Fitting an antibody to a DUF2997 domain

How can a binder cover exposed hydrophobic side chains while accommodating the charged groups right beside them? That is the problem posed by this site on a DUF2997 domain-containing protein from Olivibacter, where strands carrying tryptophan, leucine and acidic residues adjoin a loop and a helix.

Target sequence: MPSFEIEAIINGIPQKVTVKTEETTDGVPYYVCSIAGEQVSEIRNDIDDTWLQLWGNLDKQSVKSIGEEIEKVHH

Starting antibody Fv: VH: EVQLVQSGAEVKKPGSSVKVSCKASGYTFSNLVIHWVRQAPGQSLEWIGYINTGNGNTDYNQKFKNRATLTVDNPTNTAYMELSSLRSEDTAFYYCVNQRGRSGYWGQGTLVTVSS VL: DIQLTQSPSTLSASVGDRVTITCRASESINEDLILLITWFQQKPGKAPKLLMYALSILASGVPSRFSGSGSGTEFTLTISSLQPDDFATYYCQQDYYFLWSFGQGTKVEVK

Computed backbone of the complex, before any changes:
């Protein structure tokens, strides 16, 4: 899957985030998020459009900000 | 490669304070949540609290809220955990932890011994 | 305020056995809470090592004999065929928006 870039609010600061789509071994998609080449989170959209951090180091507001920007890319 | 290197072992008397450092390398520090966890010898893991290095926000396990203080020094990429009013029950290994990448990163641990 | 209780506290097993460890979360005030369970392995004198996160995703370098599952308030870690390297203490951990809770641990020891 190709990567793309978004701009999201991370810990209160606008940041350029690189997003790569990956899948679990049973085919469930999730998003690997990196800042300046370093992974900061793995997140997933849930069925009610909530965004969950599967693994990572971001707060709830940061995860939501990334999720909203990913939604804009996909429509 | 991300590394968390902690300060050396400490021997303290009851009623005093200890400040453990955790220096991070191999990544940008400003975008990290640093957790602190302790483990008394032969005992279970116990969460102390976290600090968000990007905005300075902290939260603590209620057990430690009156005695623990988490801080960071972003220019040196160093996080600190200070525990005051030490008791013998505070004798434990203290770890800083960062959940980054698919392996997570734990400091090597700092033994704090509290004895009279 | 989620408490995690592991069972059993100690488990005696032989190489080749199928081992199952259970982590049970206390029912909290929020019935719609989605619990993401992380598992750690710890050997004496070492810091805990990440084994698995998000219920079932293996950490880097963890062999496929480890698996995880669960929903609601009950979660399991399974080792399909125990190996000598697997004798250790296992901790479950819940991360609820940076608020951590640990189970009390399950020691897997030689029978």

All structures and binding outcomes here are computational estimates, and none has been measured. Heavy and light chain residues carry the prefixes H: and L:, target residues carry none, and numbering is sequential along each chain. Each mutant is made from, and compared with, the best design so far, called the parent sequence.

What happens with H:Q99->R + L:I34->V + L:Y97->F, in CDR-H3, L1 and L3? Result: The mutant is a better predicted binder and becomes the parent sequence. H:R99 lies against W55, as glutamine does, and adds a backbone hydrogen bond to it. L:V34 loosens the contact with L52, while L:F97 extends its packing from K60 to D59 and V63. The new hydrogen bond and broader aromatic contact may both contribute.

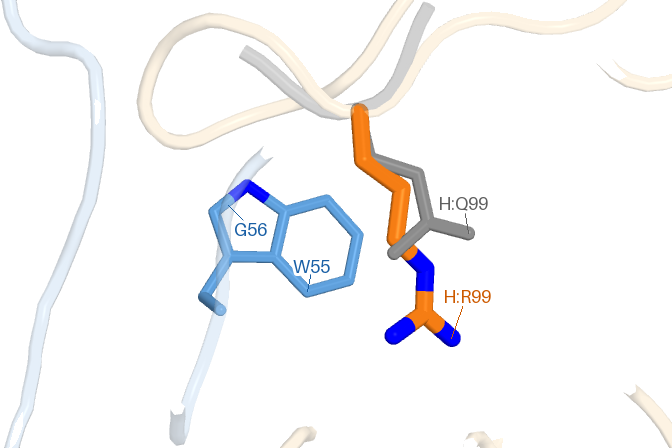
H:Q99->R beside target W55 and G56, with the old side chain gray, the new one orange and target residues blue. Only one of the repeated predictions is pictured each time, with dashes for its possible hydrogen bonds; the text goes by what most predictions agree on, which may be fewer bonds.

What about H:V33->Q + L:L36->W + L:Y96->Q, in CDR-H1, L1 and L3? Result: The combination is predicted to be very harmful. In the parent sequence, H:V33 rests on N57, L:L36 on L54, and L:Y96 hydrogen-bonds to K60. Tryptophan may crowd the leucine pairing, but the mutant has no reliable modelled placement in which to check.

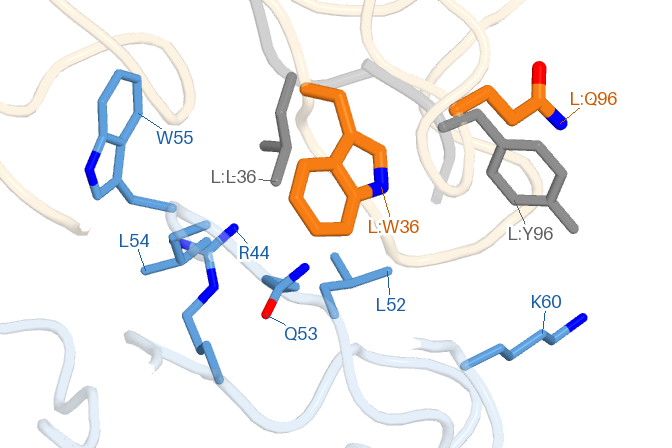
L:L36->W + L:Y96->Q overlaid on the parent pose, near target L52, L54 and K60.

How does H:G101->K + L:Y53->F, in CDR-H3 and the light framework, fare? Result: Predicted binding is about unchanged, and the parent sequence stays. H:K101 trades glycine's backbone hydrogen bond to W55 for packing on Q39. L:F53 keeps its ring on W55 but, lacking a hydroxyl, loses the hydrogen bond to E42. That bond may be dispensable, unless the lysine compensates.

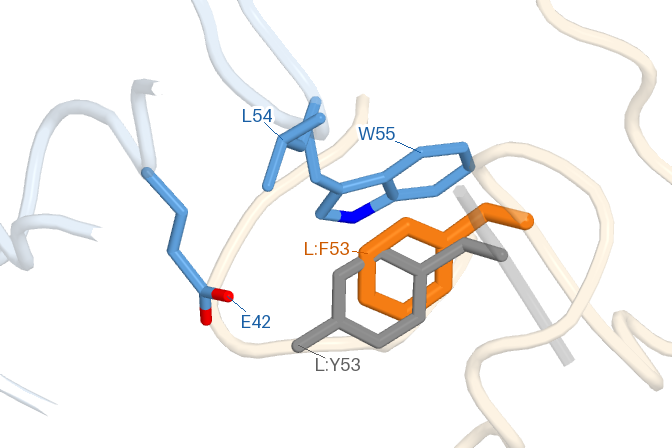
L:Y53->F with target E42, L54 and W55.

And H:G104->N + L:Y53->W, in the same two regions? Result: This mutant is inferior by the score. H:N104 packs on W55, which glycine only grazes, and L:W53 covers E42, L54 and W55. H:R102 gains a salt bridge to E22, and L:L35 and L:F97 reach R44 and Q53. However, the hydrogen bonds from position L:53 to E42 and from H:R99 to W55 disappear. The added contacts apparently do not repay the rearrangement.

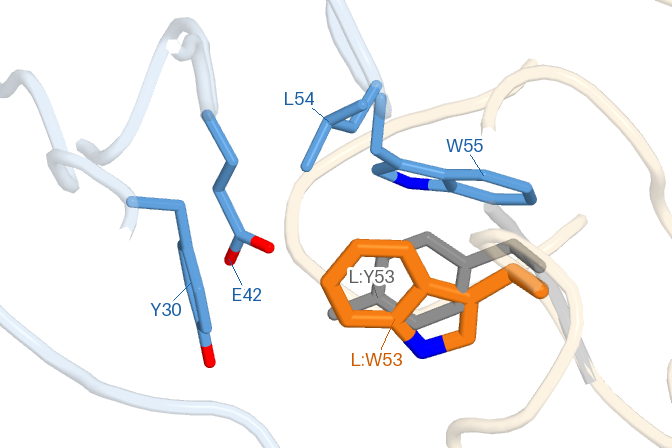
L:Y53->W among target Y30, E42, L54 and W55.

What follows from H:G26->H + H:L32->Y + L:Y53->Q + L:A54->N, in CDR-H1 and around L2? Result: A far poorer predicted binder emerges. The original heavy residues only brush E38 and N57, whereas L:Y53 lies on E42 and W55, and L:A54 on L54. No trustworthy complex is obtained, but making this largely nonpolar patch polar is a plausible cost.

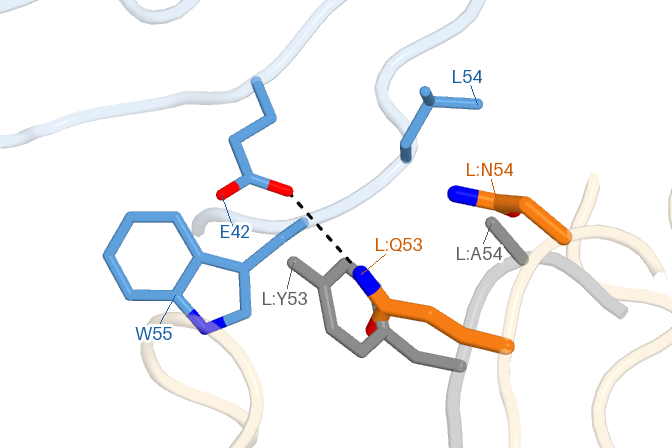
L:Y53->Q + L:A54->N near target E42, L54 and W55.

How do H:G101->V + L:A54->T, in CDR-H3 and L2, compare? Result: The pair is strongly inferior by the score. Both substitutions introduce branching next to the backbone, one where glycine hydrogen-bonds to W55 and one where alanine meets L54. Crowding or restricted loop shape could be responsible, though the new contacts are uncertain.

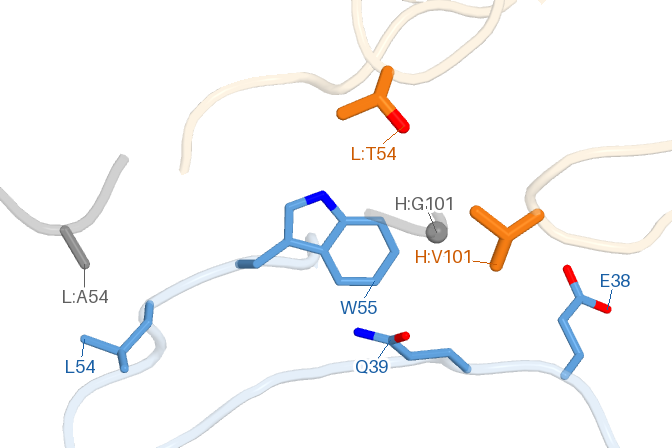
H:G101->V + L:A54->T with target E38, Q39, L54 and W55.

What does H:G104->S + L:T38->I + L:F98->P do in CDR-H3, L1 and L3? Result: It is predicted to be harmful, and the pose becomes uncertain. The first two positions scarcely reach W55 in the parent sequence, but L:F98 spreads across N57, L58 and D59. Proline probably cannot replace that broad surface.

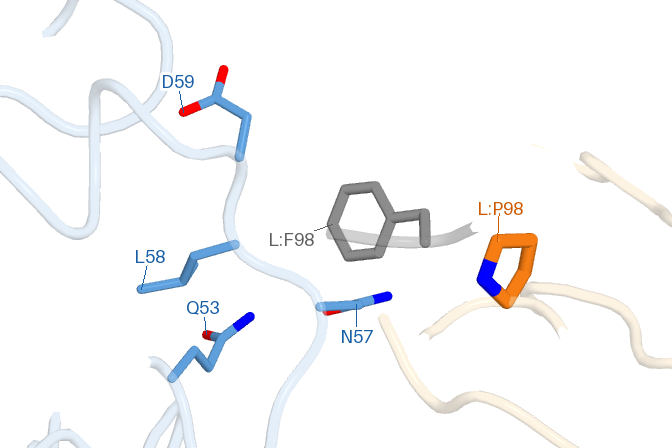
L:F98->P beside target Q53, N57, L58 and D59.

Where does H:F29->Y + H:R102->N + H:G104->L + L:Y53->A, in CDR-H1, H3 and the light framework, lead? Result: Predicted binding falls sharply, with no dependable pose. H:F29 normally sits against I10, I35 and V40, a greasy patch that may not suit a hydroxyl. The mutant also removes the arginine that pairs with E42 and the light chain ring on W55, and enlarges a glycine near W55, so no single cause stands out.

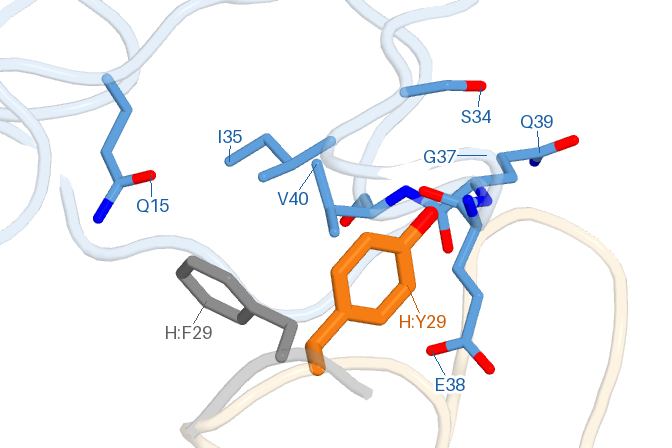
H:F29->Y overlaid on the parent pose, near target I35, E38 and V40.

What of H:F29->K + H:R99->F, in CDR-H1 and H3? Result: The mutant is a much poorer predicted binder. Lysine brings a charge to the position facing I10, I35 and V40, and phenylalanine replaces the flexible arginine that packs and hydrogen-bonds at W55. Either could be costly, and the model cannot place this mutant with confidence.

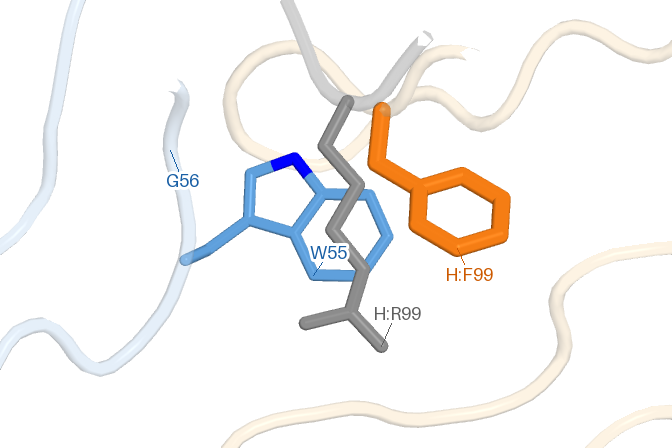
H:R99->F overlaid on the parent pose, beside target W55 and G56.

How does the target take H:G26->M + H:G104->R + L:D32->Y + L:A54->V, spread over four CDRs? Result: The set is predicted to be severely harmful. The first three original residues lightly touch E38, W55 and D48, respectively, and L:A54 packs on L54. No clear pose remains. Every substitution adds bulk, and larger residues at L:54 have now appeared in three steep declines, suggesting little room there.

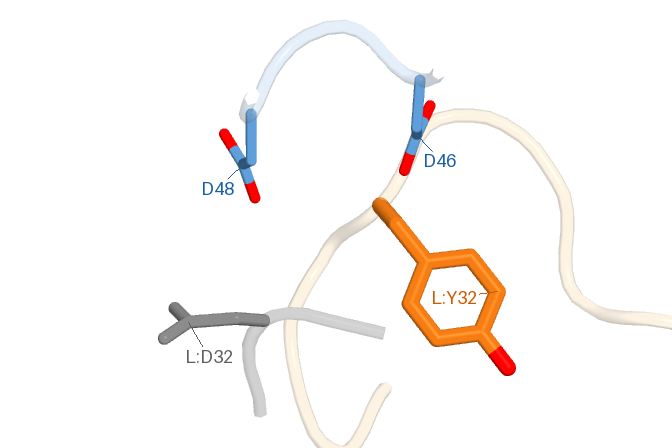
L:D32->Y overlaid on the parent pose, near target D46 and D48.

What comes of H:R99->N + H:G104->M + L:I57->V + L:Y96->A, in CDR-H3, L2 and L3? Result: It is inferior by the score, and its placement is unresolved. H:G104 and L:I57 make only marginal contacts, with W55 and L54. The likelier costs are shortening H:R99 against W55 and removing the tyrosine that hydrogen-bonds to K60.

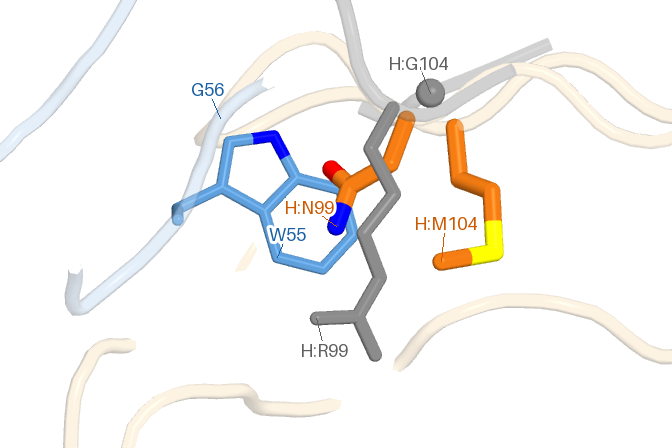
H:R99->N + H:G104->M overlaid on the parent pose, by target W55 and G56.

What if CDR-H1 alone changes, with H:F29->Q + H:L32->M? Result: This is a poorer predicted binder, without a credible pose. H:L32 hardly meets N57, so suspicion falls on exchanging the ring against I10, I35 and V40 for an amide. All three replacements of H:F29 are more polar and accompany declines, although none is tested alone.

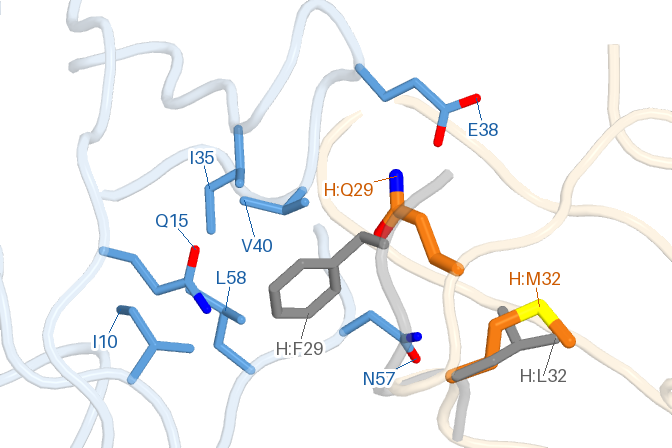
H:F29->Q + H:L32->M overlaid on the parent pose, near target I10, I35, V40 and N57.

How about H:R99->M + H:S103->T + L:Y96->H, in CDR-H3 and L3? Result: Together they are predicted to be harmful. H:S103 only skims W55. Methionine lacks the charged group that arginine carries beside that ring, and histidine may be too short to reach K60 as tyrosine does. With the new geometry uncertain, these remain inferences.

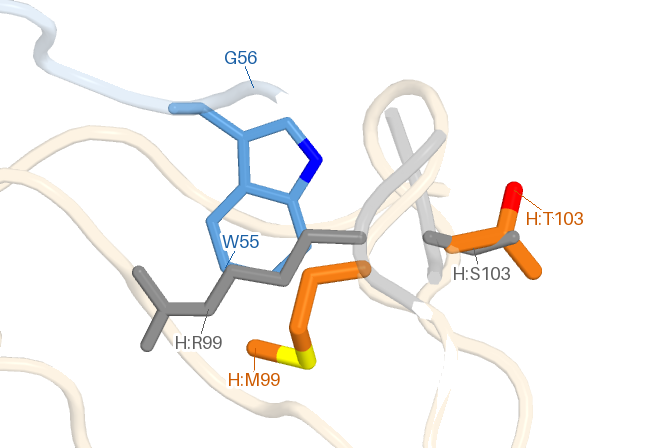
H:R99->M + H:S103->T overlaid on the parent pose, by target W55 and G56.

What does H:R100->N + H:G104->D do within CDR-H3? Result: The mutant is far superior by the score and becomes the parent sequence. H:N100 gives up arginine's salt bridge to E38 and makes a backbone hydrogen bond to W55, while H:D104 packs on W55. H:R99 and H:G101 lose their backbone bonds to W55, the glycine bonding to Q39 instead. H:R102 leaves its salt bridge with E42 to pack on Q39, and L:V34 settles onto L52. With two salt bridges gone, the gain seems to come from a better seated loop, though neither substitution can claim it alone.

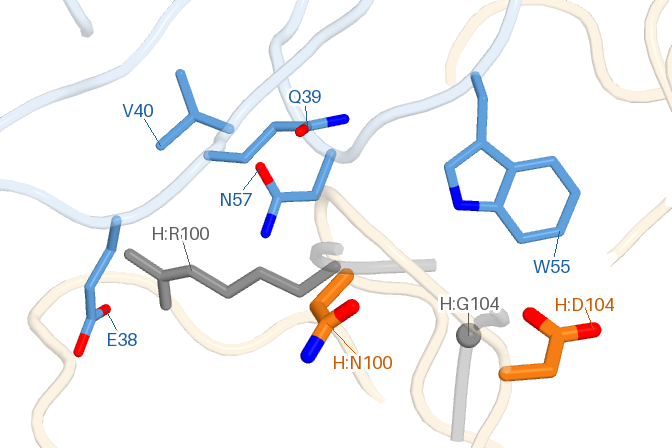
H:R100->N + H:G104->D with target E38, Q39, V40, W55 and N57.

How does H:T28->G + H:R102->S + L:Y53->V + L:F98->Y, across CDR-H1, H3, the light framework and L3, perform? Result: It is a poorer predicted binder. L:Y98 keeps its packing and adds hydrogen bonds to the backbone of N57 and D59, L:I57 reaches Y30, and H:G28 brushes E38, where threonine has no stable contact. But H:S102 largely lets go of Q39, and L:V53 touches L54 and W55 while abandoning E42. Those losses may outweigh the new bonds.

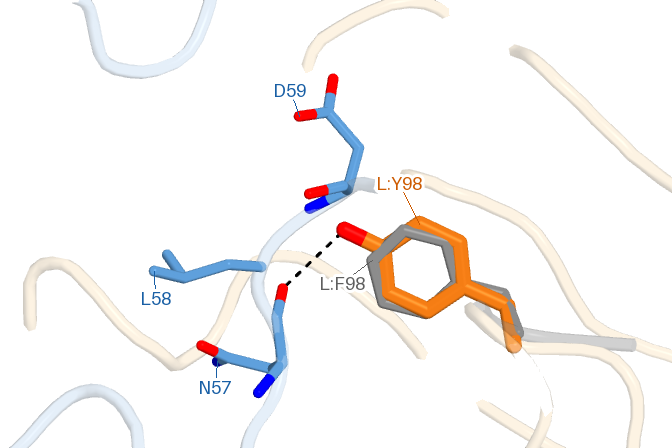
L:F98->Y against target N57, L58 and D59.

What happens with H:G101->R + L:F97->P, in CDR-H3 and L3? Result: Predicted binding is much weaker, and no convincing complex forms in the model. Proline removes the ring covering D59, K60 and V63. Arginine may disturb the glycine's backbone bond to Q39, but lysine appears tolerated here in the earlier loop arrangement, so size and charge alone are doubtful explanations.

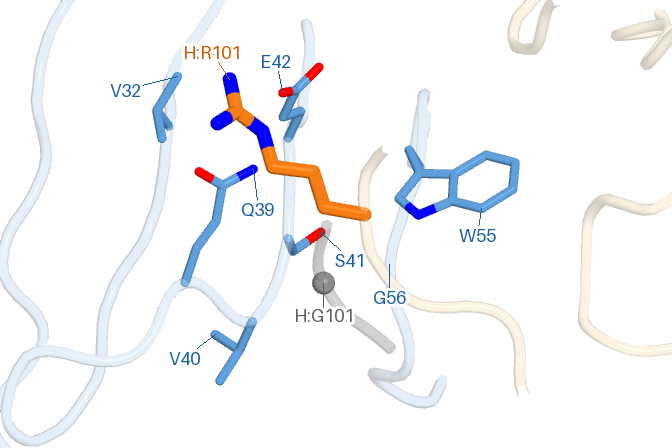
H:G101->R overlaid on the parent pose, near target Q39, E42 and W55.

And H:N31->P + H:S103->F + L:L55->N + L:S56->N, in CDR-H1, H3 and L2? Result: The set is predicted to be helpful and is carried forward. H:P31 grazes N11, where asparagine grazes both N11 and N57. H:F103 stays as marginal to W55 as serine, and neither light position holds a steady contact before or after. H:R102 gains a hydrogen bond to Q39, but the substituted residues' own contacts do not explain the improvement.

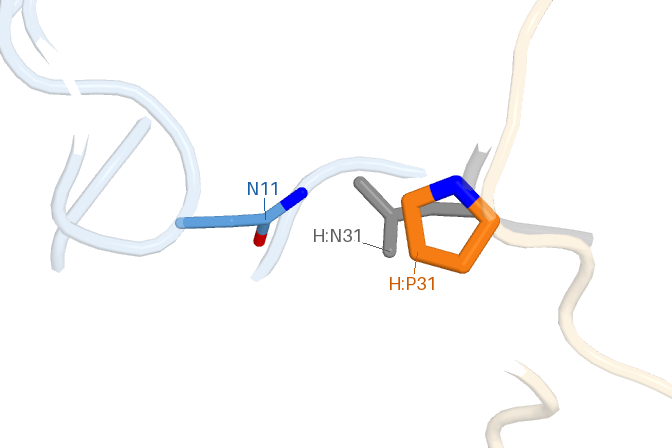
H:N31->P beside target N11.

That mutant is the best design overall, a far better predicted binder than the start, with a confidently modelled interface. It carries H:N31->P + H:Q99->R + H:R100->N + H:S103->F + H:G104->D + L:I34->V + L:L55->N + L:S56->N + L:Y97->F.

Final sequence: VH: EVQLVQSGAEVKKPGSSVKVSCKASGYTFSPLVIHWVRQAPGQSLEWIGYINTGNGNTDYNQKFKNRATLTVDNPTNTAYMELSSLRSEDTAFYYCVNRNGRFDYWGQGTLVTVSS VL: DIQLTQSPSTLSASVGDRVTITCRASESINEDLVLLITWFQQKPGKAPKLLMYANNILASGVPSRFSGSGSGTEFTLTISSLQPDDFATYYCQQDYFFLWSFGQGTKVEVK

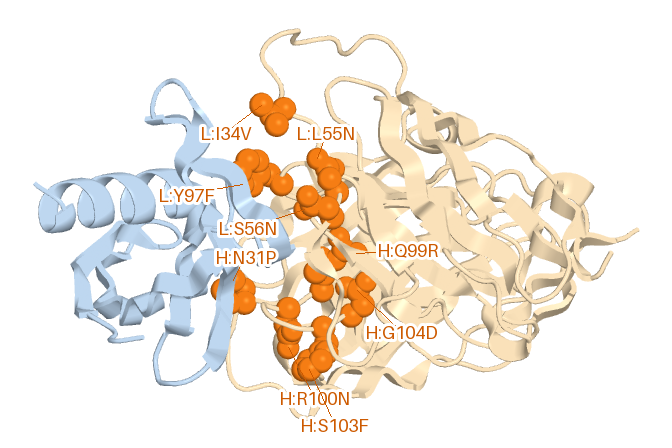
The final complex, with the target pale blue, the binder pale orange and side chains that differ from the start as orange spheres.

What, then, does this target want? The predictions favor surrounding W55 with H:R99, H:D104, L:L50 and an aromatic ring at L:53, where tyrosine also bonds to E42. They favor a CDR-H3 that makes backbone hydrogen bonds from H:N100 to W55 and from H:G101 to Q39, with H:R102 also engaging Q39. Salt bridges to E38 and E42 appear unnecessary.

Around that center, the preferred residues are phenylalanine at H:29 against I35 and V40, compact nonpolar side chains at L:34, L:36 and L:54 against L52 and L54, and aromatics at L:96, L:97 and L:98 along N57 to V63. The predictions argue against polar groups at H:29, extra bulk at L:54, loss of the ring at L:53 and proline at L:97 or L:98. Because every mutant combines substitutions, these preferences are inferred from patterns across the mutants.